The site on competence protein ComFB from Gemmatimonadota posed a mixed chemical problem. Its helices presented arginine, lysine and aspartate beside nonpolar side chains, while an adjoining loop offered a proline ring and backbone polar groups. An antibody Fv had to accommodate all of these at once.

Target sequence, possibly a single domain of the protein: MIRNLTEDRVTEAYRRLSAHFPSFCGCDSCRNDVLIFALNRLPPRYVASDEGKAVTEFQLEKGQNRADIDRTLIDGFKTVAMAPRCGKVKPQTL

Starting Fv: VH: QVQLVQSGAEVKKPGSSVKVSCKASGYTEDIDFAHWVRQAPGQGLEWIGYIMPRFGDTEYNQNFKDKATITADESTNTAYMELSSLRSEDTAFYFCARSGLFLKYWGQGTTVTVSS VL: DIQLTQSPSSLSASVGDRVTMSCKSSQSIYSGQLGNNVLAWYQQKPGKAPKLLIYWASTLESGVPSRFSGSGSGTDFTLTISSLQPEDIATYYCHQKYTPRTFGGGTKLEIK

Modelled complex:
């Protein structure tokens, strides 16, 4: 099964970063908009799950810059907060 | 042990500017905000703004957007706040604080005095 | 902006008294995303930086005496000192970090 490891890392980072933006709506629509914002701006890391590919997967993960993921997500949070599509909140700065 | 050390007291003339520094040591939070807070003599606390030093991202209290400029140097773990076009009402204590969410770590404060 | 109104502005009590003070927010500071109120209480003594006492409205910071407690939700919050001690002379501020970030005007606590 082909997996994009960037999706897992972005999802984990979203959860960790969201704790720092308490007024962010956090509904499914806003969350997905932030995740999509980040995924479309980060390099994908497609892998297949077997032992040899698990070693390659580990090497690619070591090379991936955690700060780049966090910076992209912060941009996503701030972008979505200023133009929320869910109708539940007004545009806001975080 | 986290420690925030601010630069020393400043006496300035109206119309000039001042830059206050806040150096952090021992602070290891993954997500970090450096905040500046004003306290005029005998008055309460007033939030000025923050910077995320790792990313350069800033936000300001609207009352300070044309007064304060917040910067940081990640390599020295130091945040800065510059106050421009100083007036006598800018006389105050200025605190820095570092946090991930709640303002737990505070500097000792820097007195800025603006007088003729 | 979210405004925090503290009352009373000053308060005088005797050692051993139960002391309460109020912080009222102009709008809810409950974060649905985080499931809690983004409110903290600070103690400030003259010439010193504020010291964090309580966060998440009711969680006591490490090293803070258990006589301090916080309660409330949404817009109405209370700081309580169950038995006032001489060292509790200070000004107490509430602070919200919902956004934008604001402090209350403070409650100055004195001993009779």
């Amino acid at each position: 099964m082909i997996r994009n490891l960037t999706e897992d890392r972005v999802t984990e980072a979203y959860r960790r970063l969201s704790a720092h933006f308490p007024s962010f709506c956090g509904c499914d629509s806003c969350r997905n908009d932030v995740l999509i914002f980040a995924l479309n701006r980060l390099p994908p890391r497609y892998v297949a799950s077997d032992e040899g590919k698990a070693v390659t997967e580990f090497q690619l993960e070591k090379g991936q810059n955690r700060a780049d993921i966090d910076r992209t997500l912060i941009d996503g949070f701030k972008t979505v907060a200023m133009a929320p599509r869910c109708g539940k909140v007004k545009p806001q700065t975080l | 042990q986290v420690q925030l050390v601010q630069s020393g007291a400043e006496v300035k003339k109206p119309g000039s500017s001042v830059k206050v520094s806040c150096k952090a040591s021992g602070y290891t939070e993954d997500i970090d905000f450096a905040h500046w807070v004003r306290q005029a003599p005998g008055q309460g606390l007033e939030w000025i703004g923050y910077i995320m030093p790792r990313f350069g991202d800033t936000e300001y209290n609207q009352n300070f957007k044309d007064k304060a400029t917040i910067t940081a140097d990640e390599s020295t773990n130091t945040a800065y706040m510059e106050l421009s076009s100083l007036r006598s009402e800018d006389t105050a204590f200025y605190f820095c604080a570092r946090s991930g969410l709640f303002l737990k770590y505070w500097g000792q404060g820097t007195t800025v005095t603006v007088s003729s | 902006d979210i405004q925090l109104t503290q009352s009373p502005s000053s308060l005088s009590a005797s050692v051993g008294d139960r002391v309460t003070m109020s912080c009222k927010s102009s709008q809810s500071i409950y974060s649905g995303q985080l499931g809690n109120n983004v409110l903290a209480w600070y103690q400030q003594k003259p010439g010193k930086a504020p010291k964090l006492l309580i966060y998440w409205a009711s969680t006591l910071e490490s090293g803070v005496p258990s006589r301090f407690s916080g309660s409330g939700s949404g817009t109405d919050f209370t700081l309580t000192i169950s038995s006032l001690q001489p060292e509790d002379i200070a000004t107490y501020y509430c602070h919200q970090k919902y956004t934008p970030r604001t402090f209350g005007g403070g409650t100055k606590l004195e001993i009779k």

The structures and binding effects described here were computed, and none was measured. Antibody residues carry HC (heavy chain) or LC (light chain) and are numbered sequentially along each chain; residues without a prefix are the target's. Each mutant was compared with the parent, meaning the best design up to that point.

In the starting model, HC Asp30 formed salt bridges with Arg16 and Arg66, and HC Asp57 and HC Glu59 with Lys78. HC Phe55 lay against Asp70, Arg71 and Ile74, while the light chain gathered around Pro22.

The mutant combining HC P53V with LC G32S, Q33N and L34Q scored above the start. In CDR-L1, LC Gln33 had hydrogen-bonded to the backbone of Ser18 and Phe21; the shorter asparagine bonded to that of Phe21, Pro22 and Phe24, plausibly a closer match to the loop. LC Gln34 kept the leucine's contacts with Ala19 and Pro22, and the other two positions made no steady contact. HC Asp57 also gained a salt bridge to Arg71. No single mutation could be credited, and all four passed into the new parent.

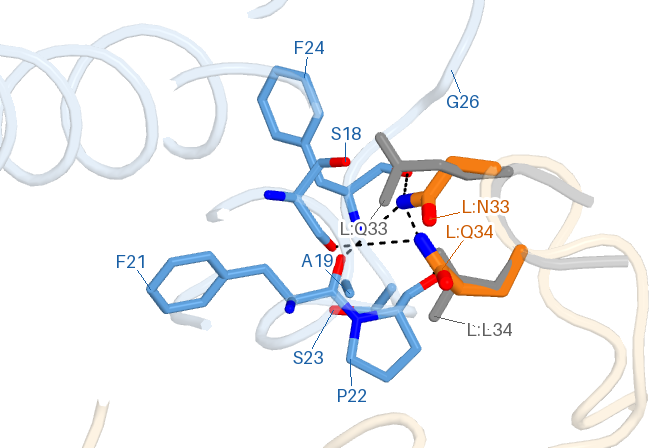
LC Q33N and L34Q beside Ser18, Ala19 and the Phe21 to Phe24 loop, with old side chains gray, new ones orange and target residues blue. Here and below, any dashes link polar atoms that lie close in one sampled model; the discussion ignores those that don't recur across predictions.

HC G100D with L101E, in CDR-H3, was predicted to be severely damaging. The aspartate kept the glycine's backbone hydrogen bond to His20 and added packing, but the glutamate gave up the leucine's contact with Pro22 and only grazed Ala19. A carboxylate probably suited this nonpolar patch poorly.

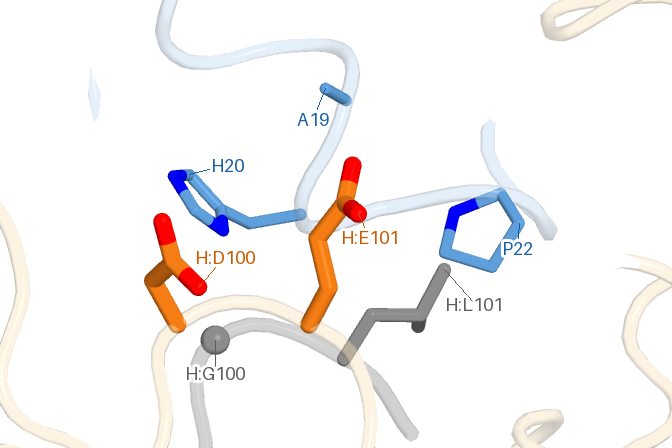
HC G100D and L101E near Ala19, His20 and Pro22.

HC E59Q with L101F also scored far below the parent. HC position 59 only brushed Thr93 and Leu94 in either form. The phenylalanine touched His20 as well as Pro22, but LC Asn33 lost its hold on Pro22, so the ring may have disturbed its neighbors.

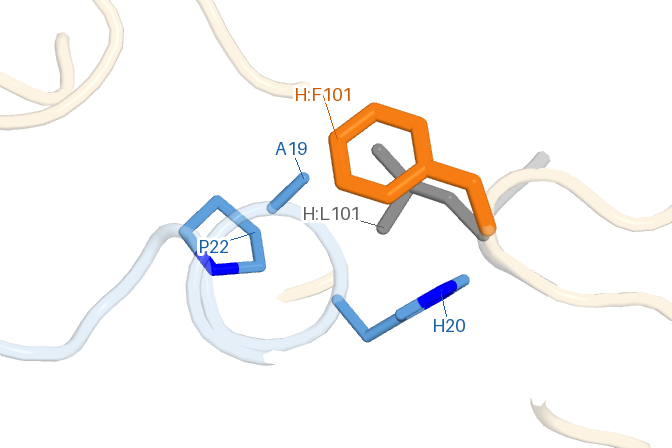
HC L101F near Ala19, His20 and Pro22.

Combining HC Y50T, F55A and L101F with LC K97A was predicted to bind much worse. The threonine lost the tyrosine's hydrogen bond to the Leu94 backbone, and HC Ala55 scarcely reached the helix that the phenylalanine had covered. HC Phe101 met Ala19 and Pro22, while LC position 97 stayed marginal. The lost CDR-H2 surface was one likely cost among several.

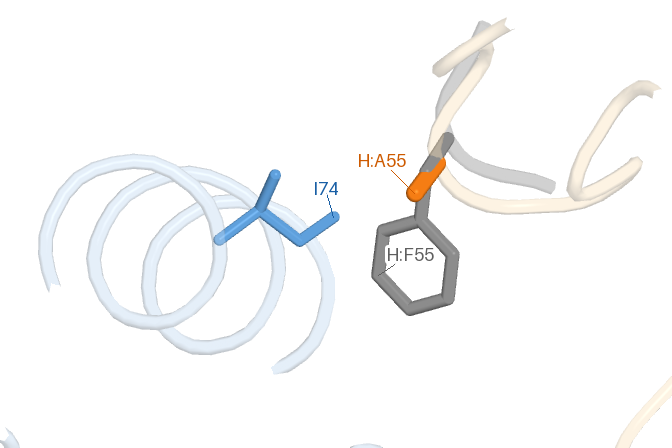
HC F55A near Ile74, with the old binder laid onto the new pose.

LC K97R with P100T, in CDR-L3, scored about level with the parent and was not retained. Where the lysine had hardly met Pro22, the arginine rested on it and hydrogen-bonded to the His20 backbone. LC position 100 made no steady contact either way. Losses elsewhere, including the bond from HC Tyr50 to Leu94, may have offset the gains.

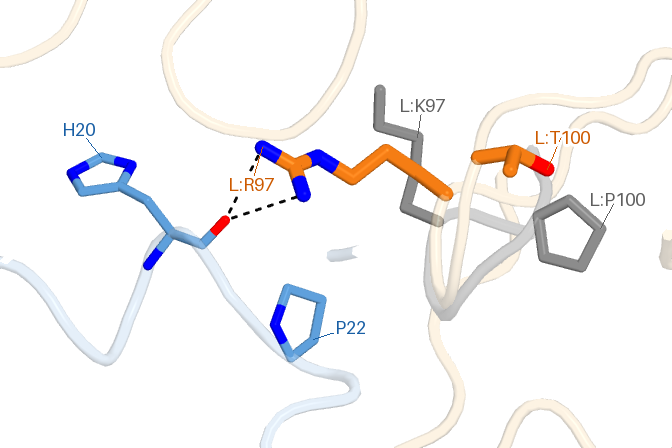
LC K97R and P100T, shown with His20 and Pro22.

HC L101V with LC Q34G was predicted to be tolerated, with little change, so the parent stayed. Valine preserved the leucine's packing on Pro22, suggesting that a smaller aliphatic group could serve. The glycine abandoned Ala19 and Pro22, and LC Asn33 lost part of its grip on the loop, but new heavy-chain contacts with Ile74, Thr93 and Leu94 perhaps compensated.

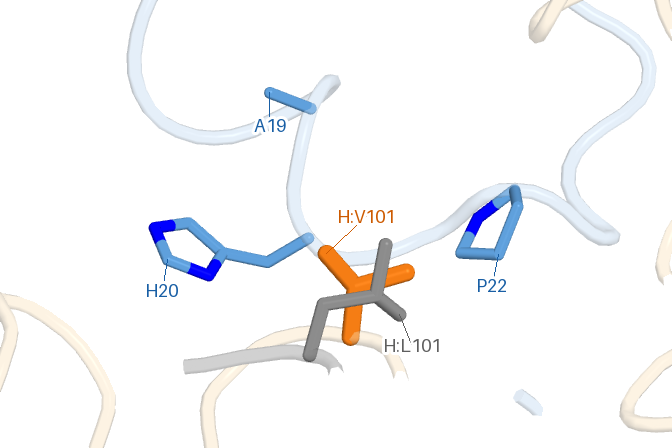
HC L101V beside Ala19, His20 and Pro22.

HC D30Q, D57G and L101R with LC S31V scored far below the parent. No reliable pose emerged, leaving the new contacts unknown. The mutations removed the carboxylates that had paired with Arg16, Arg66, Arg71 and Lys78, placed a charge where leucine had met Pro22, and deleted a hydroxyl beside that proline's backbone. Any of these could have contributed.

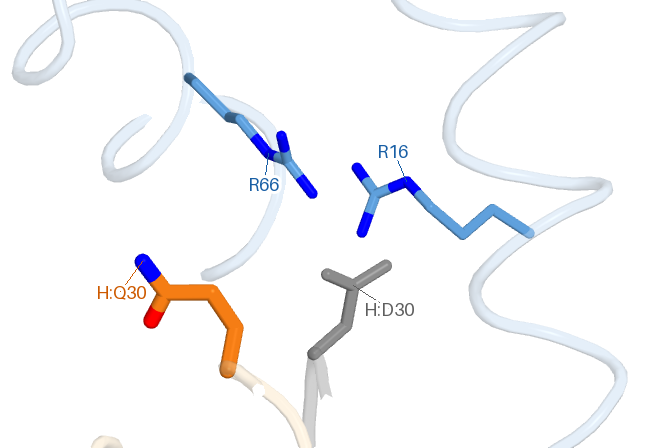
HC D30Q near Arg16 and Arg66, with the mutant laid onto the parent's pose.

For LC S31D with Q34E, the prediction was much worse binding. This complex could not be modelled confidently either. In the parent, LC Ser31 had hydrogen-bonded to the Pro22 backbone and LC Gln34 had rested on Ala19 and Pro22. Carboxylates cannot normally donate to backbone carbonyls and are costly to bury, which may explain the result.

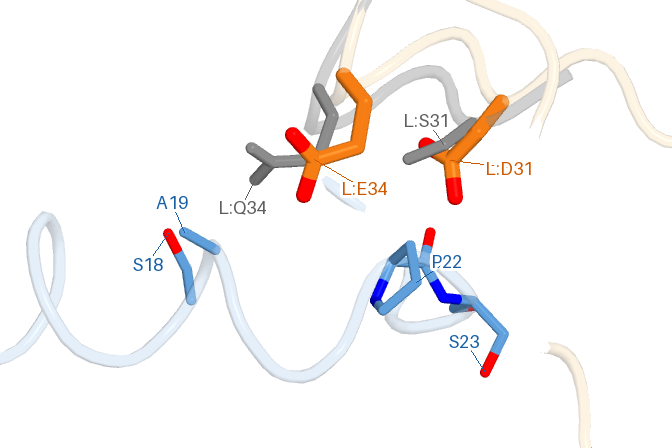
LC S31D and Q34E near Ser18, Ala19, Pro22 and Ser23, with the mutant laid onto the parent's pose.

HC Y50M with D57Q was predicted to be strongly damaging. Methionine lost the bond to Leu94, and glutamine exchanged the salt bridges to Arg71 and Lys78 for a hydrogen bond to Asp75. Relieving the like-charge approach to Asp75 apparently did not repay the lost ion pairs, although the two mutations were not separated.

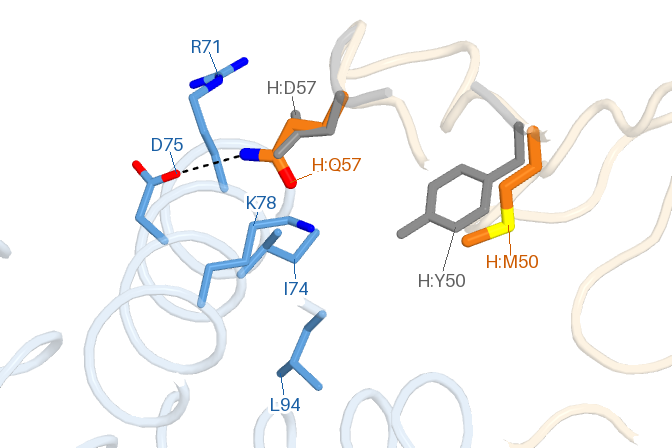
HC Y50M and D57Q among Arg71, Ile74, Asp75, Lys78 and Leu94.

HC G100D with LC P100T was predicted to be advantageous, and both were carried forward. The glycine had offered His20 only a backbone hydrogen bond; the aspartate added a side-chain bond and packing. HC Leu101 now lay on Ala19 and His20, and LC Gln34 bonded to Ser18. LC Thr100 made no steady contact, making the aspartate the likelier contributor, though it was never tested alone. This also pointed to HC L101E as the liability in the earlier acidic pair. The bond from HC Tyr50 to Leu94 disappeared here, so it seemed dispensable.

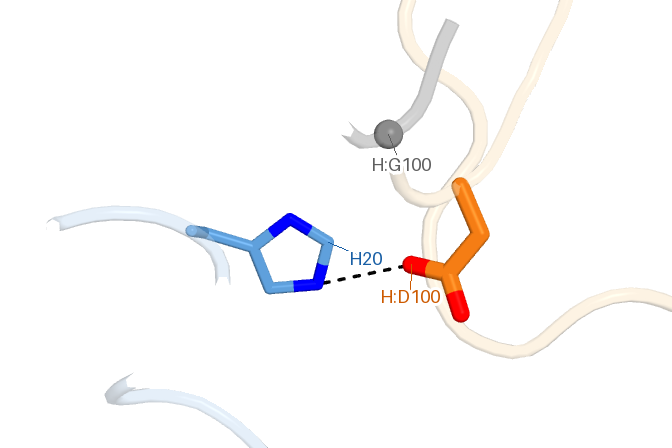
HC G100D against His20.

Against this new parent, HC D30N, F33L and D100P with LC Y98G scored far lower. The pose was too uncertain to interpret. The mutations neutralized the partner of Arg16 and Arg66, replaced both the ring and the aspartate touching His20, and stripped the tyrosine from Pro22 and Ser23. Proline also lacks a backbone NH to donate.

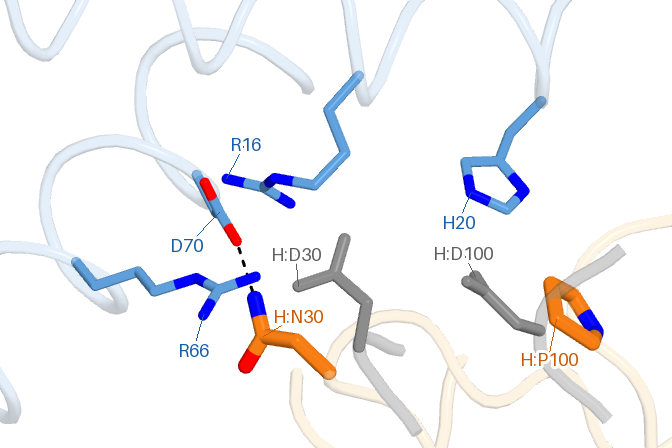
HC D30N and D100P, shown with Arg16, His20, Arg66 and Asp70.

The mutant with HC D30L, F55L, D57N and D100G was predicted to bind far worse. HC Leu30 merely leaned on Arg66, HC Leu55 shifted from Ile74 toward Ala67, and HC Gly100 nearly lost His20. HC Asn57 touched Ile74 and bonded to Asp75 in place of the former salt bridges. New bonds to Lys78, including one from HC Glu59, apparently could not make up for the three missing aspartates and the ring.

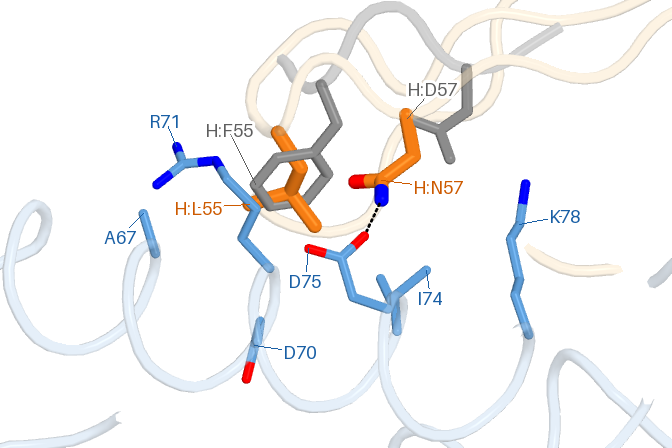
HC F55L and D57N along Ala67, Asp70, Arg71, Ile74, Asp75 and Lys78.

HC D30N, I31V and F33L with LC Y98E fell far below the parent in score. There was no dependable pose. Besides removing the charge facing the arginines, the mutations shrank the side chains that had covered Leu17 and His20 and put an acid where tyrosine had met Pro22. Their individual costs remained unresolved.

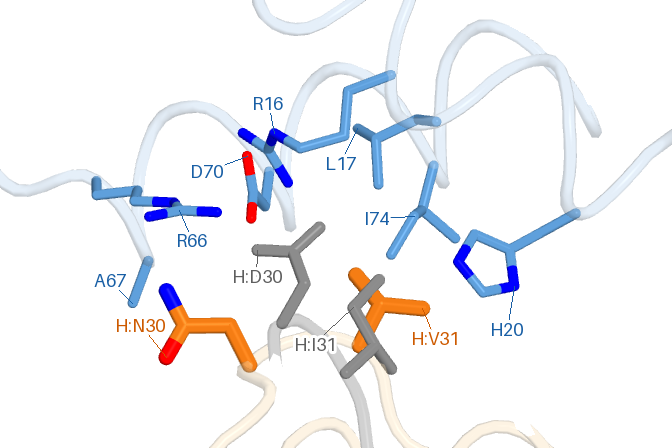
HC D30N and I31V, shown with Arg16, Leu17, His20, Arg66 and Asp70.

HC F55I with D57I was predicted to be damaging. HC Ile55 touched Ala67 and Arg71 but no longer Asp70 or Ile74. HC Ile57 packed on Arg71 and Ile74 without the aspartate's salt bridges, and HC Asp30 lost Arg16. Although HC Glu59 picked up Lys78, aliphatic packing seemed a poor substitute for the ring and charge.

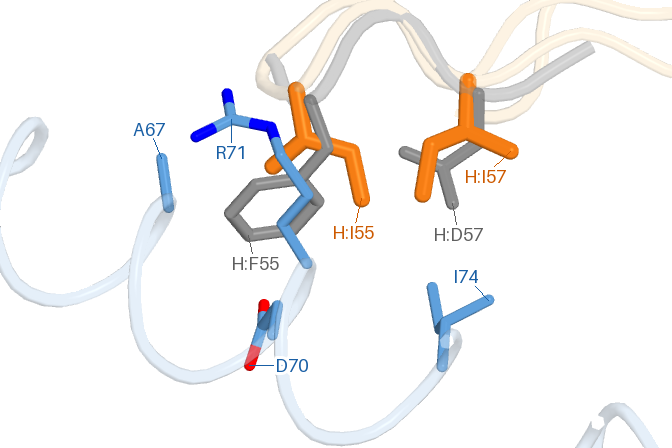
HC F55I and D57I near Ala67, Asp70, Arg71 and Ile74, with the old binder laid onto the new pose.

With HC D30Y and L101Y, the mutant scored far below the parent. HC Tyr30 packed on Arg66 and hydrogen-bonded to Asp70, but the salt bridges were gone. HC Tyr101 kept the leucine's partners, Ala19 and His20, while LC Gln34 lost Ser18. As with phenylalanine at this position, the ring may have crowded CDR-L1.

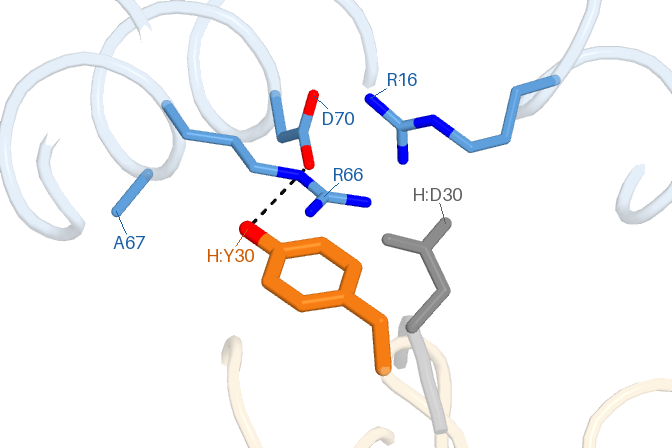
HC D30Y among Arg16, Arg66, Ala67 and Asp70.

HC D30Q with L101G was predicted to bind worse. The glutamine hydrogen-bonded to Arg66 and Asp70 but left Arg16 behind, and the glycine vacated Ala19 and His20. Both the lost charge pairing and the lost packing were plausible causes.

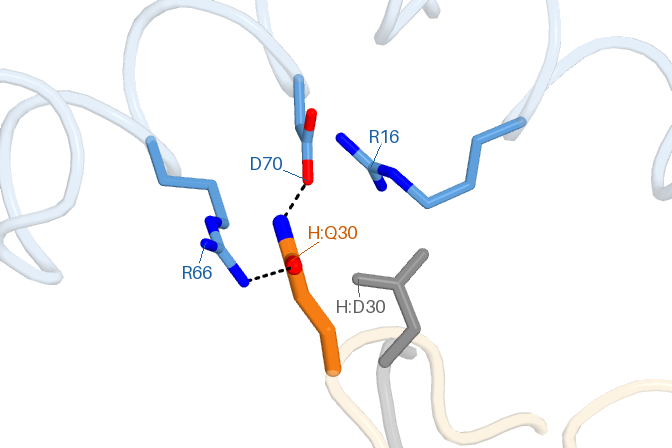
HC D30Q near Arg16, Arg66 and Asp70.

LC N33Q, Q34A, Y98F and R101Q together scored below the parent. LC Gln33 reached Tyr14, Ser18 and Gly26 but gave up the asparagine's backbone bonds to Pro22 and Phe24. The alanine lost Ser18 and Ala19, LC Phe98 retained Pro22 and Ser23, and LC position 101 remained out of steady contact. The CDR-L1 changes were possible causes, but since glycine at LC position 34 had been tolerated earlier, the contacts did not settle the matter.

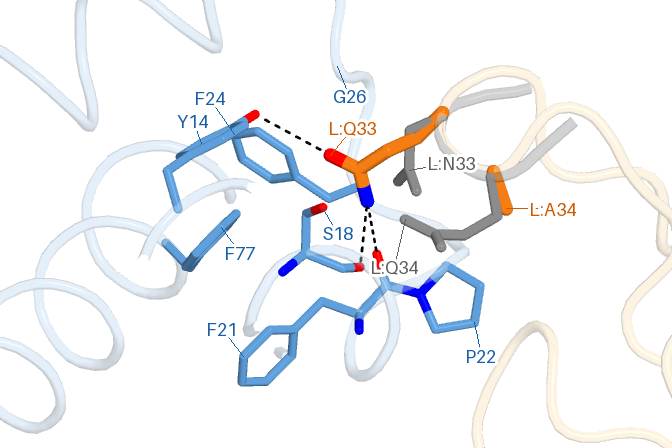
LC N33Q and Q34A, shown with Tyr14, Ser18, Phe21, Pro22, Phe24, Gly26 and Phe77.

The best design overall carried HC P53V and G100D with LC G32S, Q33N, L34Q and P100T. It scored far above the start and had a confidently modelled interface.

Final Fv: VH: QVQLVQSGAEVKKPGSSVKVSCKASGYTEDIDFAHWVRQAPGQGLEWIGYIMVRFGDTEYNQNFKDKATITADESTNTAYMELSSLRSEDTAFYFCARSDLFLKYWGQGTTVTVSS VL: DIQLTQSPSSLSASVGDRVTMSCKSSQSIYSSNQGNNVLAWYQQKPGKAPKLLIYWASTLESGVPSRFSGSGSGTDFTLTISSLQPEDIATYYCHQKYTTRTFGGGTKLEIK

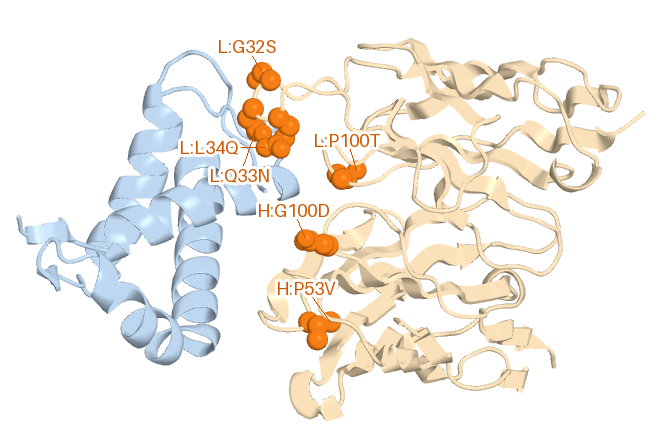
The final complex, with the target pale blue, the binder pale orange and side chains that differ from the start as orange spheres.

On the helices, the predictions favored aspartate at HC position 30, facing Arg16 and Arg66, and at HC position 57, facing Arg71 and Lys78, with HC Phe55 spread over Asp70, Arg71 and Ile74. Around His20 they favored HC Ile31, HC Phe33 and HC Asp100, with a modest aliphatic residue, leucine or valine, at HC position 101. At the Pro22 loop they favored small neutral hydrogen-bonding residues, LC Ser31 and LC Asn33, beside an aromatic ring at LC position 98.

The predictions went against mutants that neutralized the aspartates at HC positions 30 or 57, replaced the ring at HC position 55, acidified CDR-L1, or put a charged, aromatic or glycine residue at HC position 101. Because mutations always came in groups, these preferences remained inferences from recurring patterns.